# Editing a minibinder against a CopG family regulator

The starting design is a helical minibinder of 67 residues that rests its third and fourth helices against a CopG family transcriptional regulator from Myxococcota.

Target: MAKFKIKPPKSLRGRLKDVAKQHDFGSESALVEHFVTRGLKVYGAPEDAPLGDQVEHVVEDQGYSSADELIEHLLLRGLRAYEEAEDDPAKLEERLRGLGYID

Starting design: FLTEKERKEAVAKLSAQDKKIYAEAERLIKAGDKEGLIKYIKATRSKMSKEARLIIHDYKDINFYNQ

Predicted structure:
């Protein structure tokens, strides 16, 4: 049985690829993991639990209809933060700190 | 996060049923009633479009998790 894998909505893959390239994340998968893990932390997910258990906890805690819905929401939130900063590093830093993506 | 303008525009495009559910969710958000909101979302999520559910979650996160 494969371990838990994040499957981004197909409609977001182009945006994820563009942001990952523009901001040097190494891969689309690295960016996706970043958005999901940092987003789960904001909700207070148990950080030492397997990722799938963290997702299930937050789905129940926040009333999402499914893991897919939660993941889509977290990815959209992360994408908007990077896309709306355009090429302004100060604006990007402010948005990322406010969302919990950086300290 | 959606701006207030963007959120109002998105809500305006929702069905009549989704708008009614959103209005009660908005009341709970503005009242600061997180527990009540989560219970209401769980009770109504099967009746809402995905778009309506995501709008509510975006607004909820602004009010309860943007600190």
């Amino acid at each position: 049985m494969a371990k838990f894998k994040i499957k981004p909505p197909k409609s977001l893959r182009g945006r994820l690829k563009d942001v990952a390239k523009q901001h040097d994340f190494g891969s689309e998968s690295a960016l996706v993991e970043h958005f999901v893990t940092r987003g789960l932390k904001v909700y207070g997910a148990p950080e030492d639990a397997p990722l799938g258990d963290q997702v299930e906890h937050v789905v129940e805690d926040q009333g999402y209809s499914s893991a897919d819905e939660l993941i889509e929401h977290l990815l959209l939130r992360g994408l908007r933060a990077y896309e709306e900063a355009e090429d302004d590093p100060a604006k990007l830093e402010e948005r990322l700190r406010g969302l919990g993506y950086i300290d | 996060f959606l701006t207030e303008k963007e959120r109002k525009e998105a809500v305006a495009k929702l069905s009549a049923q989704d708008k009614k559910i959103y209005a009660e969710a908005e009341r709970l958000i503005k009242a600061g009633d997180k527990e009540g909101l989560i219970k209401y979302i769980k009770a109504t999520r099967s009746k809402m479009s995905k778009e309506a559910r995501l709008i509510i979650h975006d607004y909820k996160d602004i009010n309860f998790y943007n600190q």

Helix 3 lies along the target's E60–S65 stretch, which runs from a helix into a loop. Helix 4 faces target Y43, E69 and H73, while the N-terminus reaches target R80. Residues belong to the binder unless marked as the target's. All structures and binding changes here come from computation, not measurement. Each variant is compared with the parent sequence, the best design so far.

## H57I, D58S, Y65H

What happens when these edits reshape helix 4?

Prediction: The variant ranks far lower. I57 still lies against target Y64, and position 58 remains peripheral. H65, however, loses tyrosine's packing with target Y43 and Q62 and its hydrogen bond to the latter, a plausible cause.

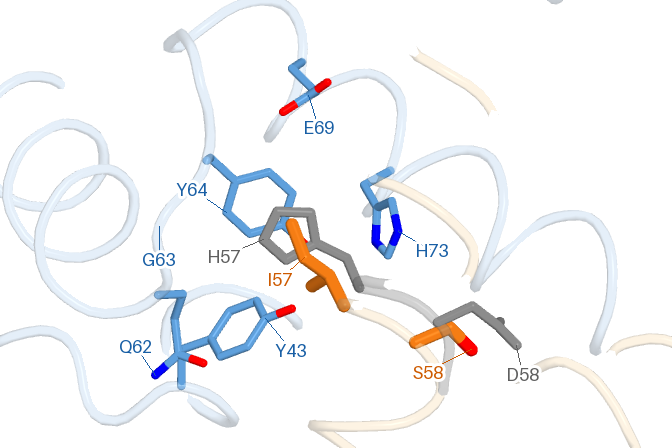
H57I and D58S near target Y64 and H73, with old side chains gray, new ones orange and target residues blue. Throughout, dashed lines are the polar contacts of just the one model drawn; a bond that most other predictions lack is treated as absent in the text.

## I41T, R53E, K60R

How does a polar residue in helix 3 fare alongside a charge reversal and an arginine in helix 4?

Prediction: Computed binding goes down sharply. E53 replaces a salt bridge to target E69 with a like-charge pairing, and T41 only grazes target G63. These costs appear to outweigh new hydrogen bonds from E53 and R60.

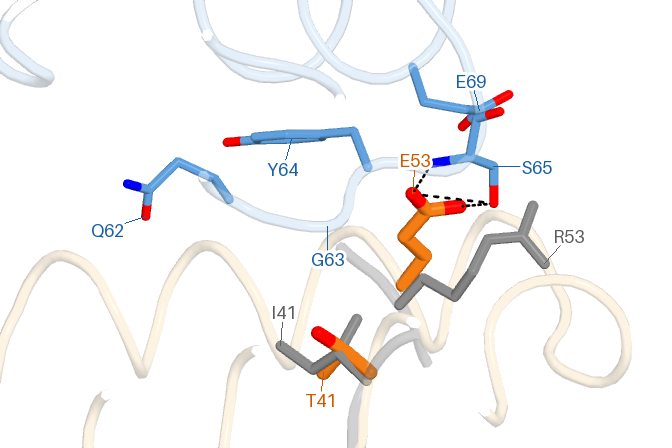
R53E and I41T near target G63, S65 and E69.

## F1D, D58Q, D61P

What if the N-terminus gains an aspartate while helix 4 gives up two?

Prediction: Predicted affinity decreases. P61 gives up hydrogen bonds to target Y43 and H73 and a salt bridge to target R77; proline may also distort the helix. D1 hydrogen-bonds to target H73 but leaves target L99, while Q58 makes little contact.

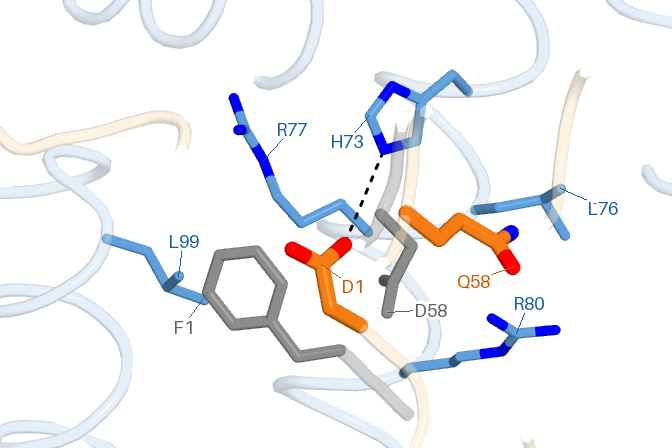
F1D and D58Q near target H73, R77 and R80.

## F1L, I41A, Y65S

What do smaller side chains do at the N-terminus and in helices 3 and 4?

Prediction: Together they are predicted to be very damaging. L1 preserves phenylalanine's contacts, so suspicion falls on A41, which scarcely reaches target G63, and S65, which lets go of target Y43 and Q62.

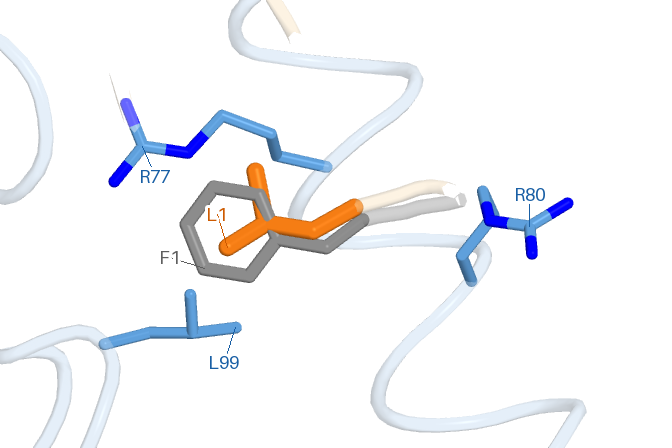
F1L near target R77, R80 and L99.

## I38L, R45Q, K47L

How does helix 3 fare with less positive charge?

Prediction: This variant ranks lower. Q45 keeps a hydrogen bond to the backbone of target G63 but loses the one to target Y64, and nearby K42 loses packing. Either might matter. L38 still meets target Q62, and position 47 stays off the interface.

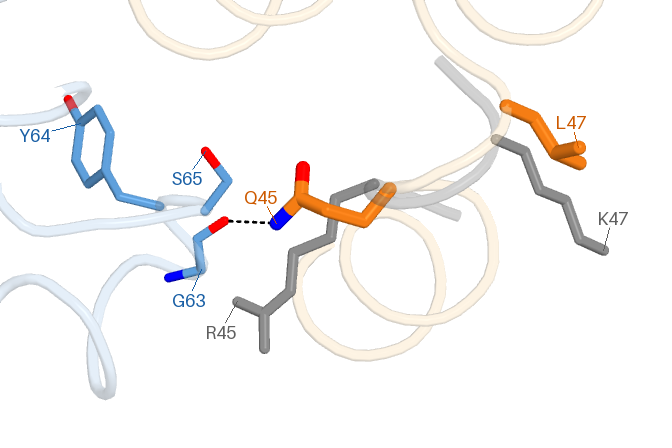
R45Q and K47L, with target G63, Y64 and S65.

## I38A, I41R, R53M

What follows from replacing two helix 3 isoleucines and a helix 4 arginine?

Prediction: Computed binding falls steeply. The original residues touch target Q62, G63 and E69, respectively. The variant cannot be placed reliably on the target, so there are no new contacts to explain the drop.

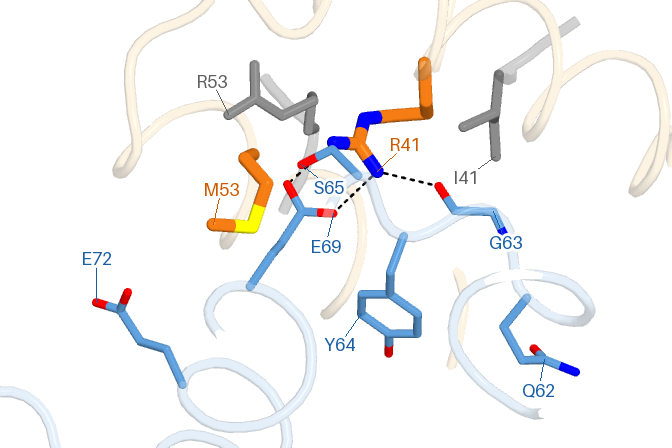
I41R and R53M, with target G63, S65 and E69.

## E6R, D61E, Y65H

How does a charge reversal in helix 1 combine with edits late in helix 4?

Prediction: The combination is predicted to be damaging. R6 switches its salt bridge from target R80 to E84. E61 retains the bridge to target R77 but loses the hydrogen bond to target H73, while H65 leaves target Y43 and Q62 for V42, G98 and L99. The replacements seem not to compensate.

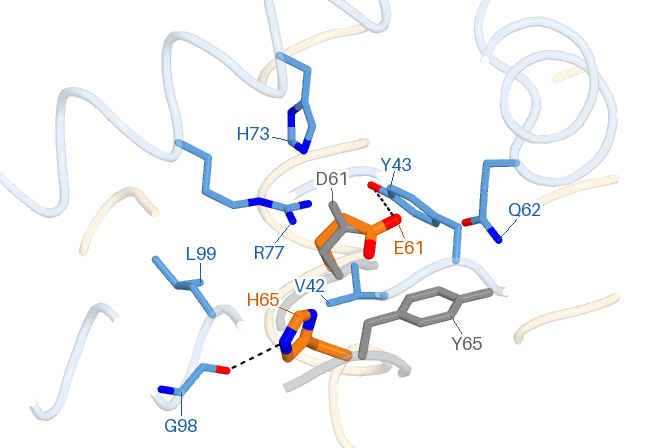
D61E and Y65H near target Y43, R77 and L99.

## F1L, L2F, K42L

What if the first two residues swap and helix 3 takes a leucine?

Prediction: The ranking is essentially unchanged. L1 moves its packing to target L76 and R80, and F2 stays marginal. L42 keeps touching target G63 but loses the salt bridge to target E60, suggesting that this bridge is dispensable.

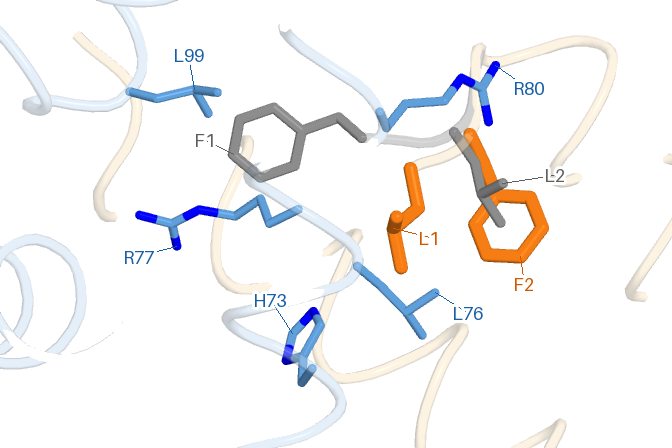
F1L and L2F near target L76 and R80.

## R45E, H57F, Y65W

How do larger rings in helix 4 fare with a charge reversal in helix 3?

Prediction: Predicted affinity decreases greatly. F57 and W65 pack more broadly, but W65 lacks the hydrogen bond to target Q62. E45 cannot donate arginine's hydrogen bonds to the backbone of target G63 and Y64. Extra packing apparently fails to offset the polar losses.

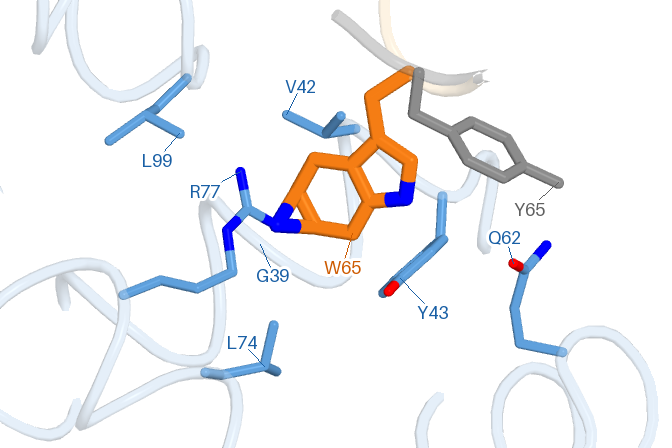
Y65W near target G39, V42, Y43 and R77.

## Q17K, I38L, H57Y

What comes of one edit each in helices 2, 3 and 4?

Prediction: The variant ranks higher and becomes the parent sequence. Y57 extends its packing from target Y64 to E69 and H73, and hydrogen-bonds to target E69 and the target S65 backbone. A ring carrying a hydroxyl plausibly suits this partly polar site. L38 adds contact with target D61 and may share the credit; K17 has no lasting contact.

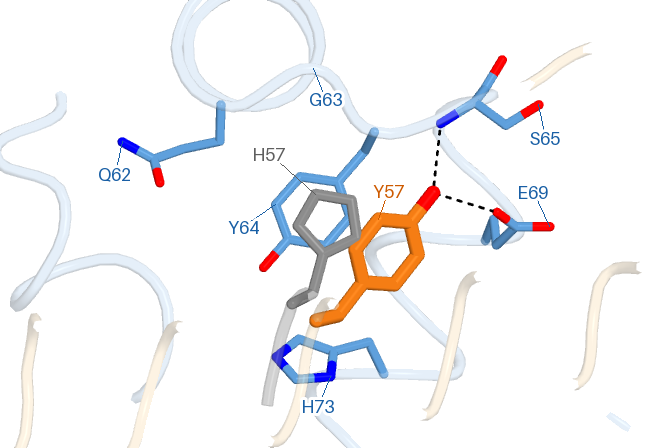
H57Y near target Y64, S65, E69 and H73.

## F1P, R45Q, L54M

What about an N-terminal proline, with glutamine in helix 3 and methionine in helix 4?

Prediction: Computed binding goes up, and all three edits carry forward. Flexible M54 lies across target E69, E72 and H73, perhaps fitting better than leucine did against target H73 and L76. P1 restores a backbone hydrogen bond to target R80. Q45 loosens contact with the target loop; since R45Q also appeared in a lower-ranked variant, its own effect is unclear.

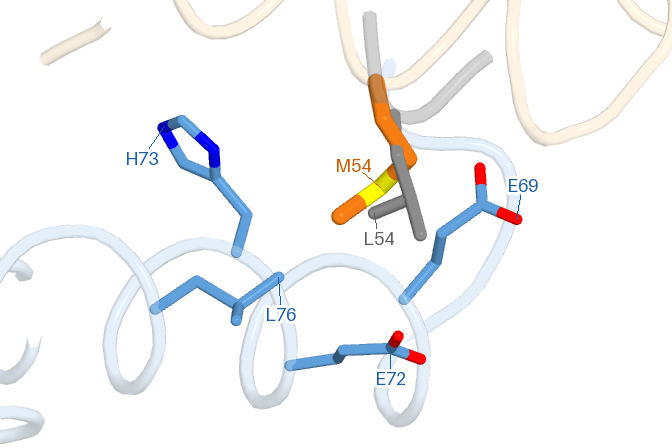
L54M near target E69, E72 and H73.

## E6D, K60N, N66E

How do shorter side chains in helices 1 and 4 combine with an acidic tail?

Prediction: They are predicted to be highly damaging. All three positions disengage: D6 from target R80, N60 from target Y43, Q62 and Y64, and E66 from target R77 and L99. Asparagine is probably too short to maintain lysine's hydrogen bonds.

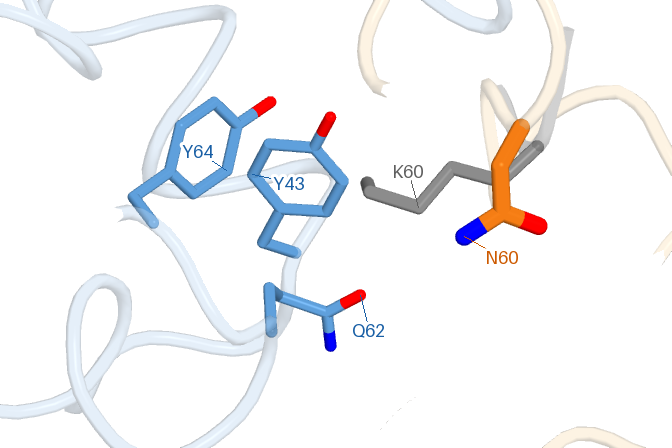
K60N, with target Y43, Q62 and Y64.

## E6R, D58E, N66Y

What do larger side chains do in helix 1, helix 4 and the tail?

Prediction: They are predicted to be tolerated, and the parent sequence stays. R6 pairs with target E84 but sits near the like charge of target R80, which E58 now bridges. Y66 retains the hydrogen bond to target R77, while P1 loses its contacts. Gains and losses may cancel.

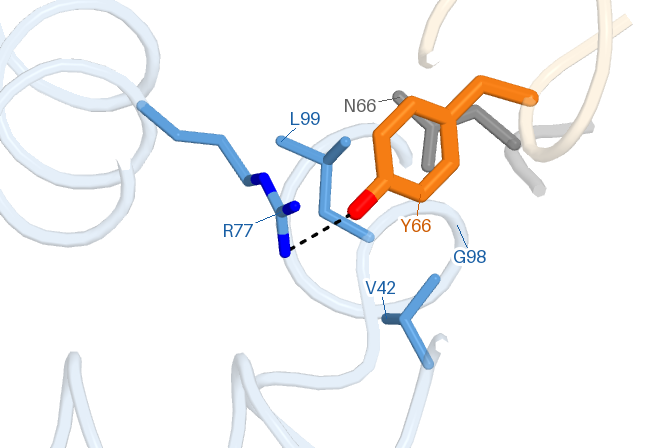
N66Y near target R77 and L99.

## L38V, Y65D, Q67N

What if helix 4 trades a ring for an acid while side chains in helix 3 and the tail shorten?

Prediction: The result ranks much lower. D65 loses tyrosine's hold on target V42, Y43 and Q62, again pointing to that ring's importance. V38 still meets target Q62, and position 67 had little contact to lose.

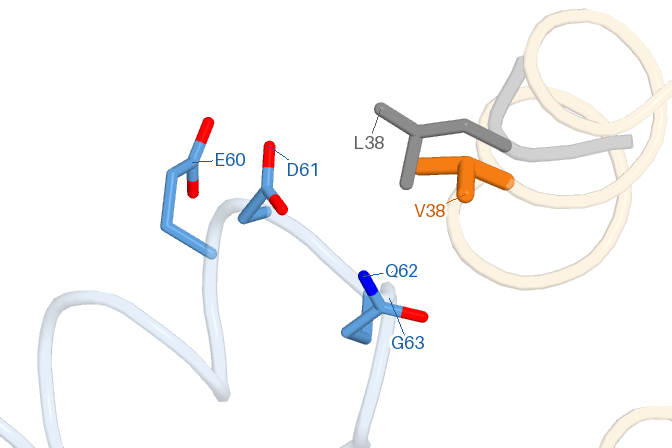
L38V near target D61, Q62 and G63.

## A31K, K34R, I62K

How do basic residues fare at noncontacting positions in helices 2, 3 and 4?

Prediction: Predicted affinity increases, making this the parent sequence. None of the new side chains touches the target steadily, so direct contacts do not explain the gain. Elsewhere, Q67 settles against target V42 and R77, and R53 regains packing with target E69, hinting at an indirect effect.

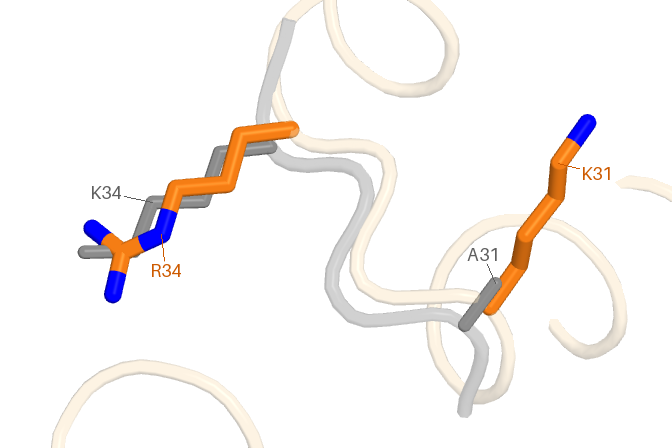
A31K and K34R, with no target residue close enough to draw.

## L2I, D61Y, Y65R

What happens with tyrosine and arginine late in helix 4, plus isoleucine near the N-terminus?

Prediction: Computed binding goes far down. Y61 packs widely but sacrifices the salt bridge to target R77 and hydrogen bonds to target Y43 and H73. R65 keeps only target V42, and I2 remains peripheral. Bulk seems a poor substitute for these polar pairings.

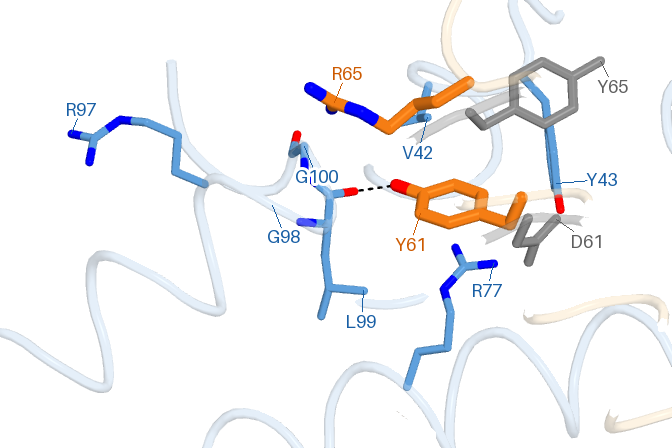
D61Y and Y65R near target V42, Y43 and R77.

## L38I, Q45G, R53H

How do isoleucine and glycine in helix 3 combine with histidine in helix 4?

Prediction: This variant ranks far below the parent sequence, and its pose shifts. H53 lacks arginine's salt bridge to target E69. G45 loses the hydrogen bond to target G63 and may loosen its helix, while I38 retains target Q62 but leaves target D61.

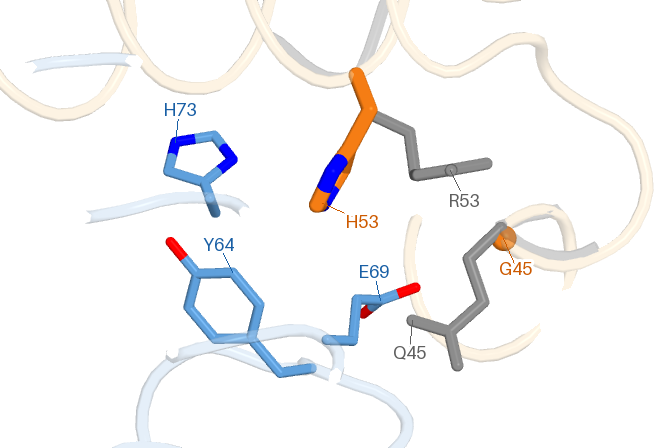
R53H and Q45G, with target Y64, E69 and H73 and the old binder overlaid on the new pose.

## L38D, K60G, Q67N

What about aspartate in helix 3, glycine in helix 4 and asparagine at the C-terminus?

Prediction: Predicted affinity decreases sharply. No dependable pose emerges, leaving the cause uncertain. The edits remove the leucine against target D61 and Q62 and the lysine bonded to target Y43, Q62 and Y64, and shorten the side chain beside target L99.

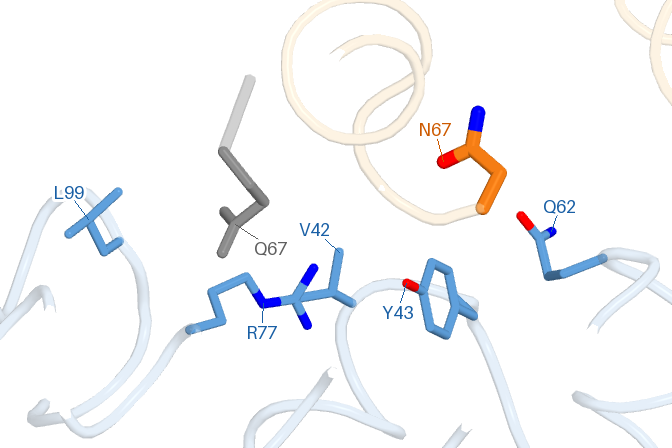
Q67N overlaid on the earlier pose, with target V42, R77 and L99.

## What this target wants from a binder

The best design ranks far higher than the start and carries F1P, Q17K, A31K, K34R, I38L, R45Q, L54M, H57Y and I62K.

Final design: PLTEKERKEAVAKLSAKDKKIYAEAERLIKKGDREGLLKYIKATQSKMSKEARMIIYDYKDKNFYNQ

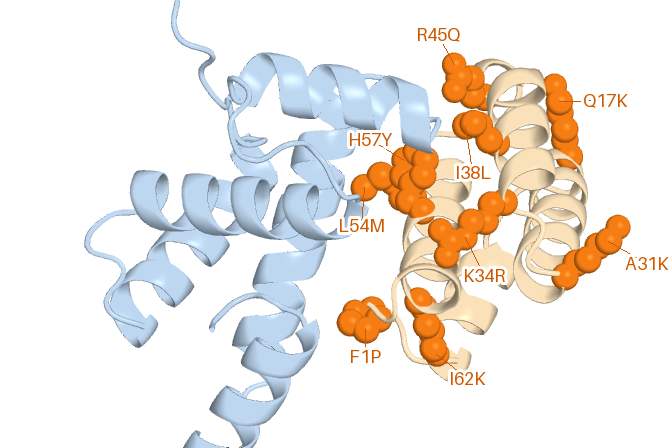
The final complex, with the target pale blue, the binder pale orange and side chains that differ from the start as orange spheres.

Because edits came in groups, individual preferences are inferences. The predictions favor an interface carried by helix 4: tyrosines at 57 and 65 that both pack and hydrogen-bond, arginine at 53 opposite target E69, and methionine at 54 against target H73. They also favor a long hydrogen-bond donor, lysine, at 60, and aspartate at 61 linking target Y43, H73 and R77. On helix 3, hydrophobic L38 and I41 cover target D61–G63.

Positions 1, 6 and 42 appear more permissive. The predictions argue against replacing Y65 or D61, removing the positive charge at 53, shortening K60, putting small or polar residues at 38 and 41, or trading the core polar contacts for bulk alone.